Side-chain swaps in a nanobody against a PPPDE domain-containing protein

The target, a PPPDE domain-containing protein from Aspergillaceae: MSSTVSICVAISASEGVYKHWGVFIDAPREEDKVFLQVAGSDGRFRYELETRDVRQSERLVELLPLYDVNVAEINSIKTVASQVTIHNEIRGWNCQDYVLDLLEALEKEAIVNSEDARYKKQKDLLHRKQEGLA

The starting nanobody: EVQLVESGGGLVQPGGSLRLSCAASGFTIDEYPMSWVRQAPGKGLEWIGRILLTGGTAYNPSLQSLVTISRDNSKNTLYLQMNSLRAEDTATYYCARRGSGGDLDYDYWGQGTTVTVSS

Folding the sequences together gives this model.
């Protein structure tokens, strides 16, 4: 049987006004762990993929698990993440919006079942943590 | 009705190349994510790769240097290009349409096309 991995949102302290979000895929082996994010600042975000365990960051505030997928989905998630539009043209669009857009893309690609009860609950919890009307 | 029909299999020498086709009917090929999967004799299913709705691709890391997935929406056809074939690539190759259930849920499969790599 193929093993599963957890898709999590990592929430970290930042020097900016809002906490930083990224998507963490917690694969068993260190070299298979994946952290997907946009880095930079308002109007100058860029996509970044890193191979690291986010738990080793002193800035980590919370790791929110959302959904479990087969390990075979990891490369598909990486490709989706690299294709999410970065809206540097929209004032106030930030890394938290990127994460929500990535989750929507994963739902559309049927990697994540949007009707899964646990996923819906965890996504609601994530939405309540969203910052940044201004 | 949804149908997927694979073709292009056959006997090929080691080091050779093949392009497999998957003709779709009953839906438009860019409406659903599509995958190629293979099954070697006496073995389980092995996922090869997928094409996303956006057209991006993702592959099994052990195979990614050997295979390329593409689609031609005007012909409603998915392709698998395989290069540098070896005996262990002998298998039945299937295309499959992604269902809505998440996590490798495929709702329609083709009948498969057989590739034999032999001297």
């Amino acid at each position: 049987m193929s093993s599963t991995v957890s898709i999590c949102v990592a929430i970290s302290a930042s020097e900016g006004v809002y906490k930083h979000w990224g998507v963490f895929i917690d694969a068993p082996r260190e070299e298979d762990k994946v952290f997907l994010q946009v880095a930079g600042s308002d109007g100058r975000f860029r996509y970044e993929l890193e191979t690291r365990d986010v738990r080793q960051s002193e800035r980590l505030v919370e790791l929110l698990p959302l959904y479990d997928v087969n390990v075979a989905e990891i490369n598909s998630i990486k490709t989706v993440a690299s294709q999410v539009t970065i809206h540097n043209e929209i004032r106030g669009w930030n890394c938290q919006d990127y994460v929500l857009d990535l989750l929507e893309a994963l739902e559309k690609e049927a990697i994540v079942n949007s009707e899964d009860a646990r996923y819906k609950k965890q996504k609601d919890l994530l939405h309540r943590k969203q910052e940044g009307l201004a | 009705e949804v149908q997927l029909v694979e073709s292009g299999g056959g006997l090929v020498q080691p080091g050779g190349s093949l392009r497999l086709s998957c003709a779709a009917s009953g839906f438009t090929i860019d409406e659903y994510p599509m995958s190629w999967v293979r099954q070697a004799p006496g073995k389980g299913l092995e996922w090869i790769g997928r094409i996303l709705l956006t057209g991006g691709t993702a592959y099994n890391p052990s195979l990614q240097s050997l295979v390329t997935i593409s689609r031609d929406n005007s012909k409603n056809t998915l392709y698998l290009q395989m290069n540098s074939l070896r005996a262990e690539d002998t298998a039945t190759y299937y295309c499959a349409r992604r269902g809505s259930g998440g996590d490798l849920d495929y709702d329609y499969w083709g009948q498969g096309t057989t590739v034999t790599v032999s001297s």

The site centers on two target helices, one bearing E73, N75, S76, T79, V80 and Q83, the other E109, with A110 and I111 in the loop beyond. The binder's CDR2 spans both helices, CDR1 touches target E109, and CDR3 lies near target N70, E73 and A110. Numbering is sequential along each chain and follows no antibody scheme. Every structure and outcome here is computed, not measured. Each step modifies the template, the best design so far.

1. Problem: What do the binder swaps L52K, G101S and L104V do together? Solution: Predicted affinity falls sharply, and the starting design remains the template. Binder L52 rests against target T79, V80 and E109, binder L104 meets target N70, A72 and E73, and binder G101 is peripheral. The variant cannot be placed reliably. Losing the leucines' packing may hurt, but no single swap can be blamed.

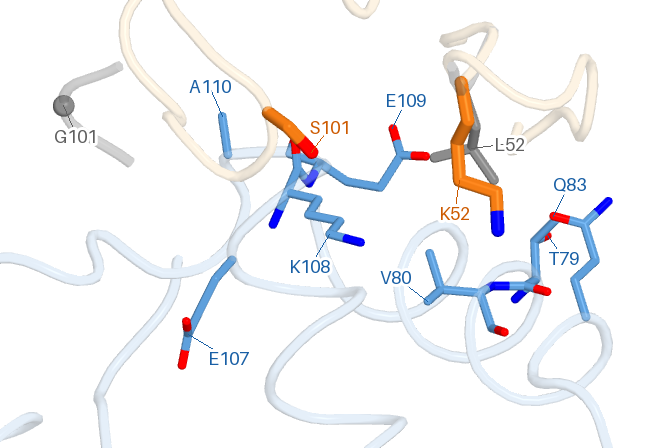
L52K and G101S laid onto the template's pose, with old side chains gray, new ones orange, and target residues, including T79, V80 and E109, blue. The close-ups each come from a single predicted structure, whose polar contacts are dashed; the description keeps to bonds found in a majority of the models.

2. Problem: How does T57K in CDR2 fare? Solution: Computed binding is about level, so the template stays. Both residues hydrogen-bond to target T79 through their backbone, which probably explains why the side chain matters little.

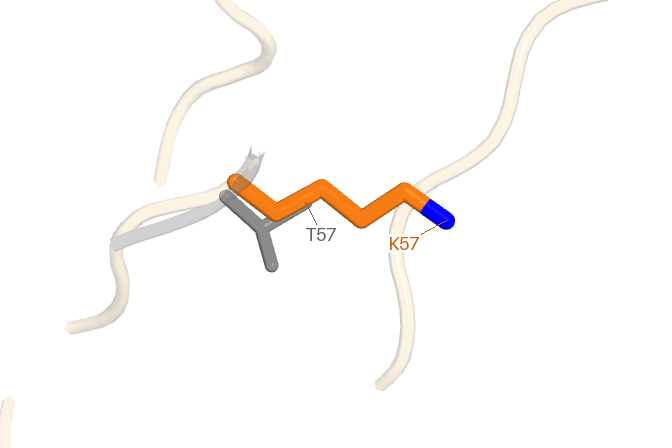
T57K, with no target residue near enough to draw.

3. Problem: What comes of combining L53I in CDR2 with R98K and G102H in CDR3? Solution: Predicted affinity rises, and this becomes the template. Binder I53 keeps leucine's packing and backbone hydrogen bond with target E109. Binder K98 still bonds to the backbone of target A110 but lacks arginine's salt bridge to target E73, while binder H102 only grazes A110. Elsewhere, binder T54 gains a backbone bond to target E109, binder R50 loses its bonds to that glutamate, and binder D103 loses its bond to target N70. These mixed changes single out no swap.

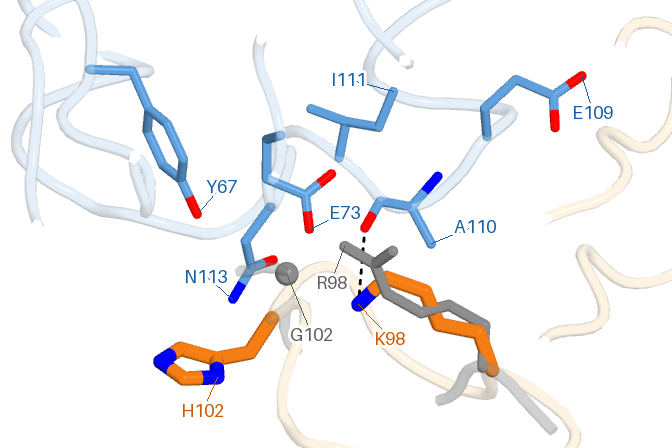
R98K and G102H near target Y67, E73, E109 and A110.

4. Problem: What happens with A58H in CDR2? Solution: The calculation strongly disfavors it. Alanine sits against target N75 and S76, whereas histidine yields no trustworthy complex. The ring is probably too bulky so close to the helix.

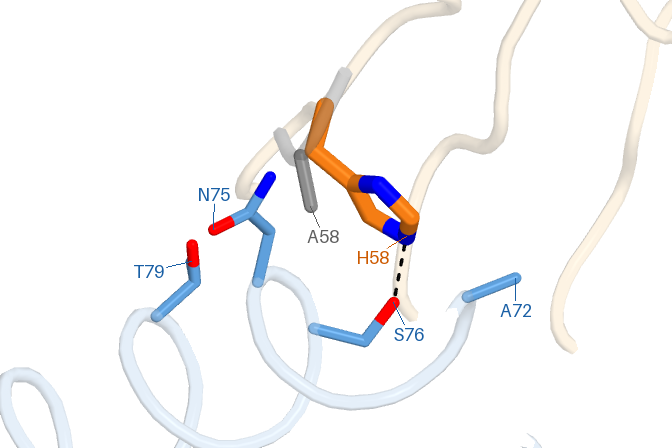
A58H beside target A72, N75, S76 and T79.

5. Problem: What about G56T in the same loop? Solution: Computed binding goes far down. Glycine only brushes target T79 and Q83, yet with threonine the binder's placement becomes uncertain. The loop may need glycine's small size or backbone freedom.

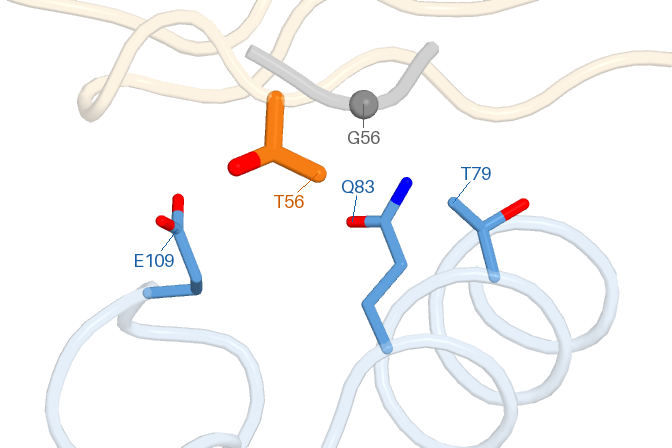
G56T with target T79, Q83 and E109.

6. Problem: What is the effect of I53E? Solution: Predicted affinity is much lower. Isoleucine lies against target E109, and no dependable pose emerges with glutamate. Repulsion between neighboring carboxylates is a plausible cause, as is lost nonpolar packing.

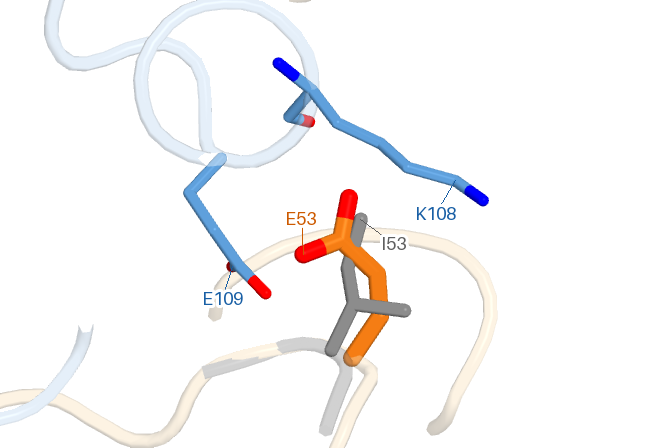
I53E laid onto the template's pose, by target K108 and E109.

7. Problem: How do L52R, G56L and K98I perform as a set? Solution: Predicted affinity falls steeply. The swaps replace the leucine against target T79, V80 and E109, the CDR2 glycine, and the lysine bonded to target A110. The model finds no convincing arrangement. Steps 1 and 5 cast suspicion on the CDR2 swaps, though this step cannot separate the three.

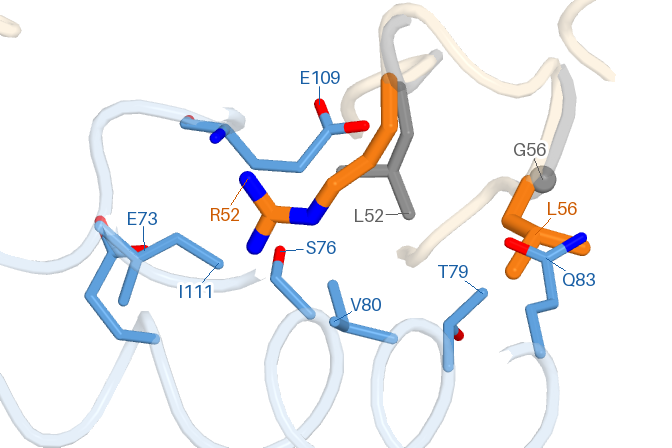
L52R and G56L overlaid on the template's pose, near target T79, V80, Q83 and E109.

8. Problem: What does H102G, a return to the starting residue, do? Solution: Computed binding goes up, and the swap joins the template. Where histidine only grazes target A110, glycine lies lightly along target Y67 and A110 through N113. Binder D103 regains its bond to the backbone of target N70 and its packing there and on V69. Glycine seems to let CDR3 settle closer, so the gain in step 3 likely comes from L53I, R98K or both.

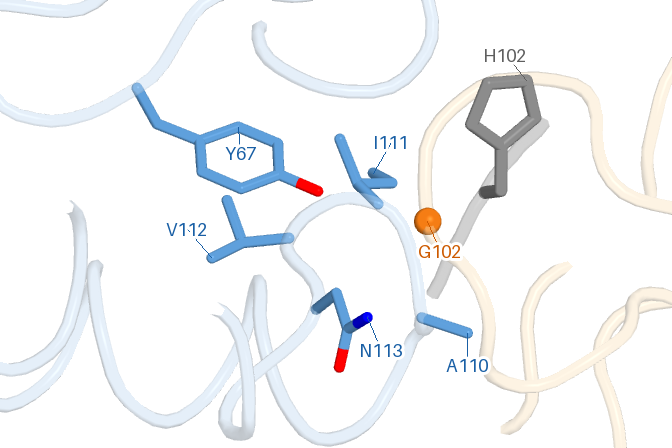
H102G alongside target Y67, A110, I111, V112 and N113.

9. Problem: What follows from T54I in CDR2? Solution: Predicted affinity hardly moves, and the template keeps threonine. Isoleucine trades a hydrogen bond to target Q83 for packing against target V80, Q83 and V84, while the backbone bond to target E109 persists. The exchange appears about even.

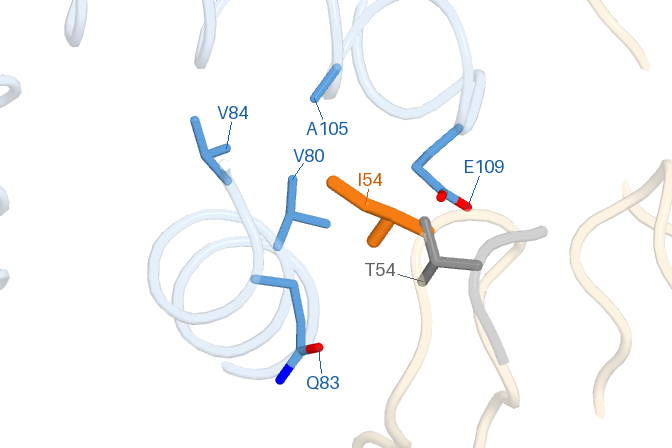
T54I among target V80, Q83, V84 and E109.

10. Problem: How does K98I fare alone? Solution: The calculation favors it, making this the new template. Isoleucine gives up lysine's hydrogen bond to target A110 and scarcely reaches that residue. However, binder W47, in the framework, now meets target A72, and binder R50 bonds to the backbone of target E109 and leans on target I111. Binder D103 loses packing on target V69 and N70 but no longer sits near the like charge of target E73. The benefit probably comes through these neighbors.

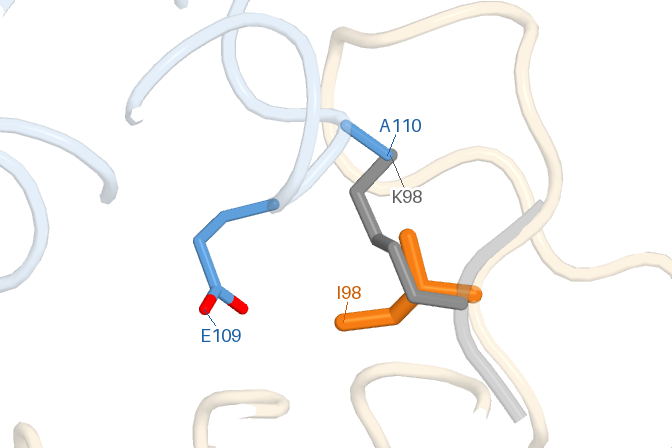
K98I next to target E109 and A110.

11. Problem: What does T54I do on this template? Solution: Predicted affinity is lower. The hydrogen bond to target Q83 goes again, but now isoleucine packs against Q83 alone, without target V80 and V84. That may be too little compensation, and it shows how a swap's effect can depend on its background.

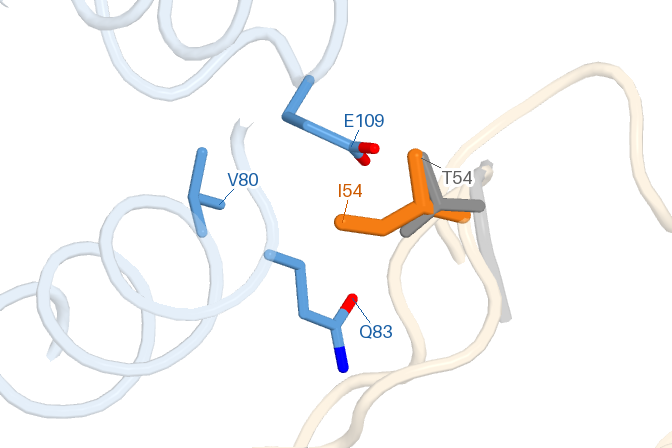
T54I with target V80, Q83 and E109.

12. Problem: What results from G99R in CDR3? Solution: Computed binding goes down. Arginine, like glycine, only skims target A110. Binder L104 gains contact with target N70, but binder P33 loses its packing against target E109. The long side chain may unsettle the fit without finding a partner.

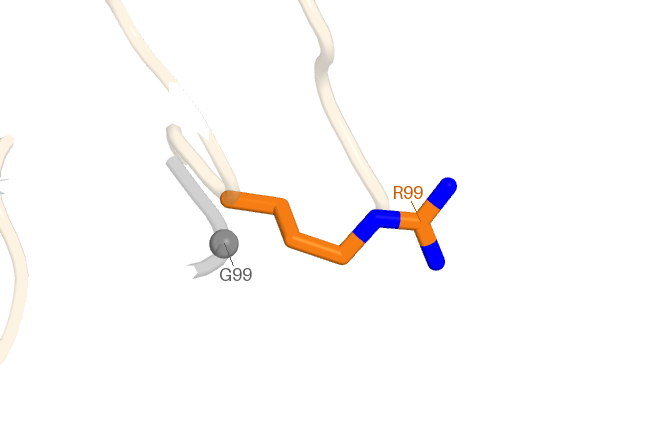
G99R, with no target residue within drawing range.

13. Problem: What happens when P33Y, I53H and G102T come together? Solution: The set is heavily disfavored by the calculation. Binder P33 and I53 both press on target E109, and binder G102 lies lightly along the following target loop. The variant has no reliable pose. Crowding is plausible at all three positions, but their shares are unknown.

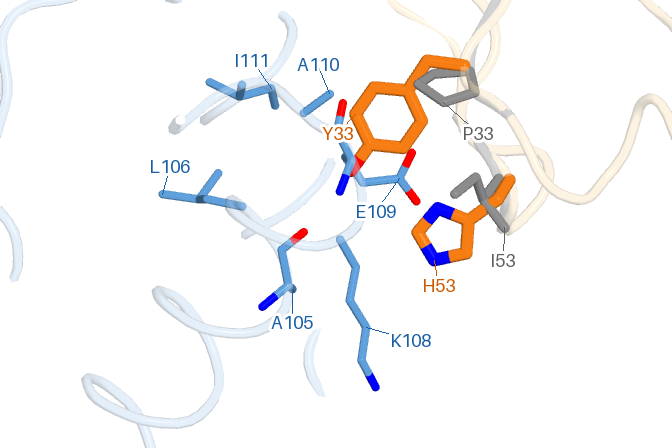
P33Y and I53H laid onto the template's pose, around target K108, E109 and A110.

14. Problem: How does the design respond to D103P in CDR3? Solution: Predicted affinity falls a long way. Aspartate has only faint target contacts, while proline rests on target E73 and the pose shifts. Binder R50 gains a bond to target S76 and binder I53 reaches target K108, but the W47 and R50 contacts from step 10 vanish. Proline's rigid backbone may force the rearrangement.

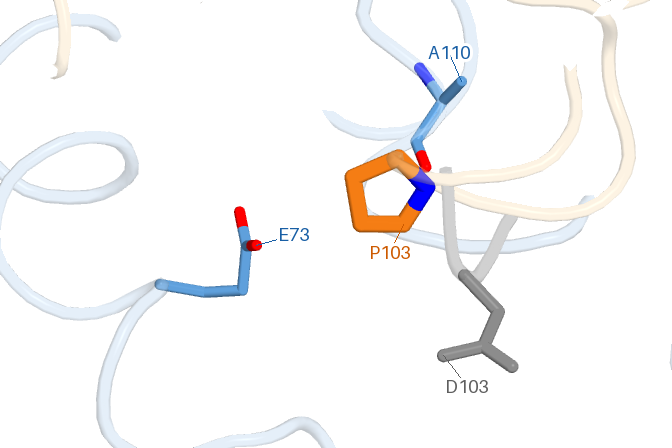
D103P near target E73 and A110, with the old binder laid onto the new pose.

15. Problem: And D103M at the same position? Solution: Computed binding goes down. Methionine packs against target A72 and E73, but binder L104 loses its own contact with E73. The newcomer seems to displace a useful neighbor.

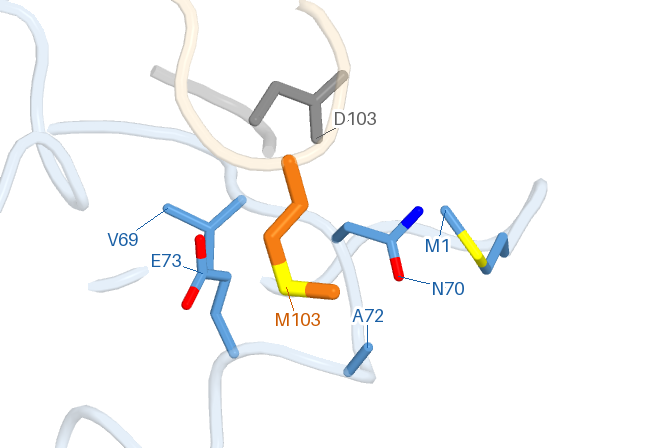
D103M beside target V69, N70, A72 and E73.

16. Problem: What does L104R in CDR3 bring? Solution: Predicted affinity is far lower. Leucine's packing against target E73 becomes a salt bridge, while binder T54 loses its backbone bond to target E109. Binder R50 already pairs with target E73, so a further charge may not repay the lost contacts.

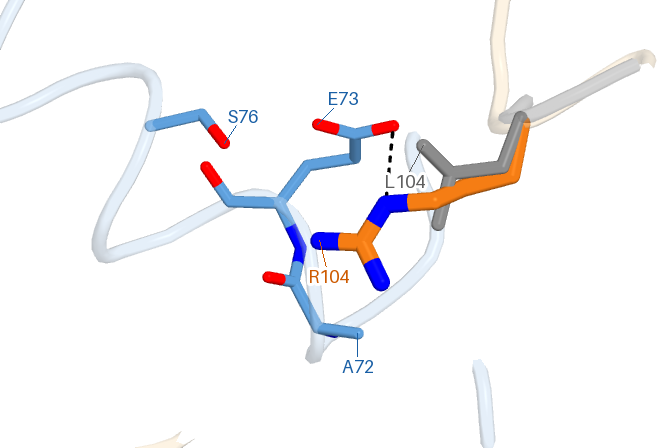
L104R with target A72, E73 and S76.

17. Problem: What is the joint effect of T54I, A58S and L104F? Solution: Computed binding goes down sharply, leaving the template unchanged. Binder I54 packs against target T79, V80 and Q83 but lacks the hydrogen bond to Q83. Binder S58 barely reaches target S76, where alanine packs, and binder F104 makes no lasting contact in place of leucine's. Binder W47 and R50 change partners or lose them as in step 14. The interface may be seated less well, though no swap is isolated.

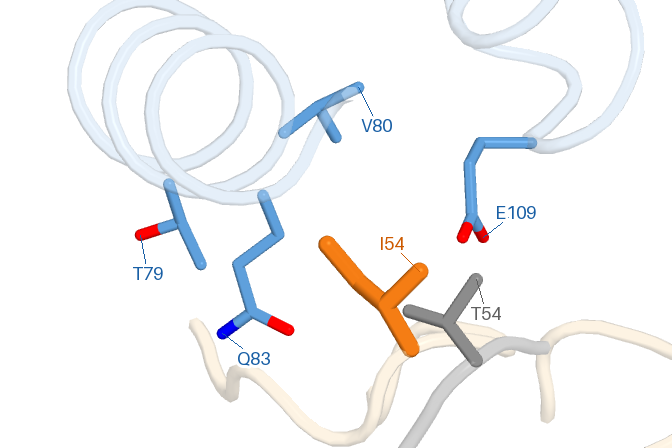
T54I near target T79, V80, Q83 and E109.

The best design is the template from step 10. It differs from the start by L53I and R98I, with far higher predicted affinity and a confidently modelled interface.

Its sequence: EVQLVESGGGLVQPGGSLRLSCAASGFTIDEYPMSWVRQAPGKGLEWIGRILITGGTAYNPSLQSLVTISRDNSKNTLYLQMNSLRAEDTATYYCARIGSGGDLDYDYWGQGTTVTVSS

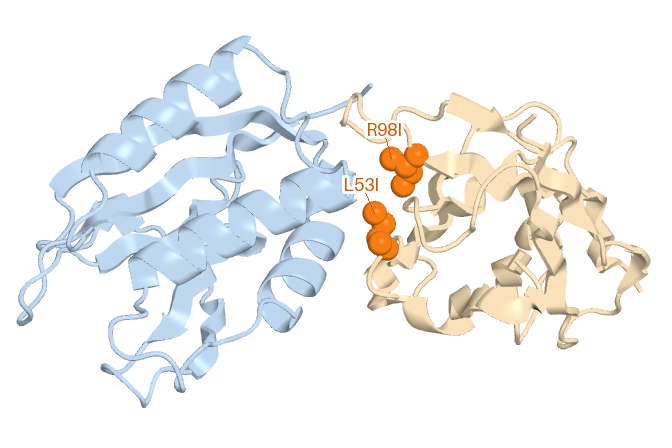
The whole final complex, with the target pale blue, the binder pale orange, and the side chains changed by L53I and R98I as orange spheres.

For this target, the predictions favor an interface carried by CDR2. Binder R50 supplies a positive charge for target E73 and a hydrogen bond to the backbone of target E109. Nonpolar binder residues L52 and I53, with P33 of CDR1, pack around that same E109, and L52 also covers target T79 and V80. Binder T54 offers a hydroxyl to target Q83, a small binder A58 fits against target N75 and S76, and binder T57 and Y59 bond through their backbones. Outside CDR2, the calculation favors W47 against target A72, leucine at binder position 104 against target E73, isoleucine over lysine at 98, and aspartate over proline or methionine at 103.

The predictions argue against replacing the binder's glycines at 56, 99 and 102, adding bulk at 58, or placing an acid at 53 or arginine at 104. Positive charge at 52 is also suspect, though it appears only alongside other swaps. A new contact, even a salt bridge, tends to be disfavored when it costs the binder an existing one around target E73 or E109.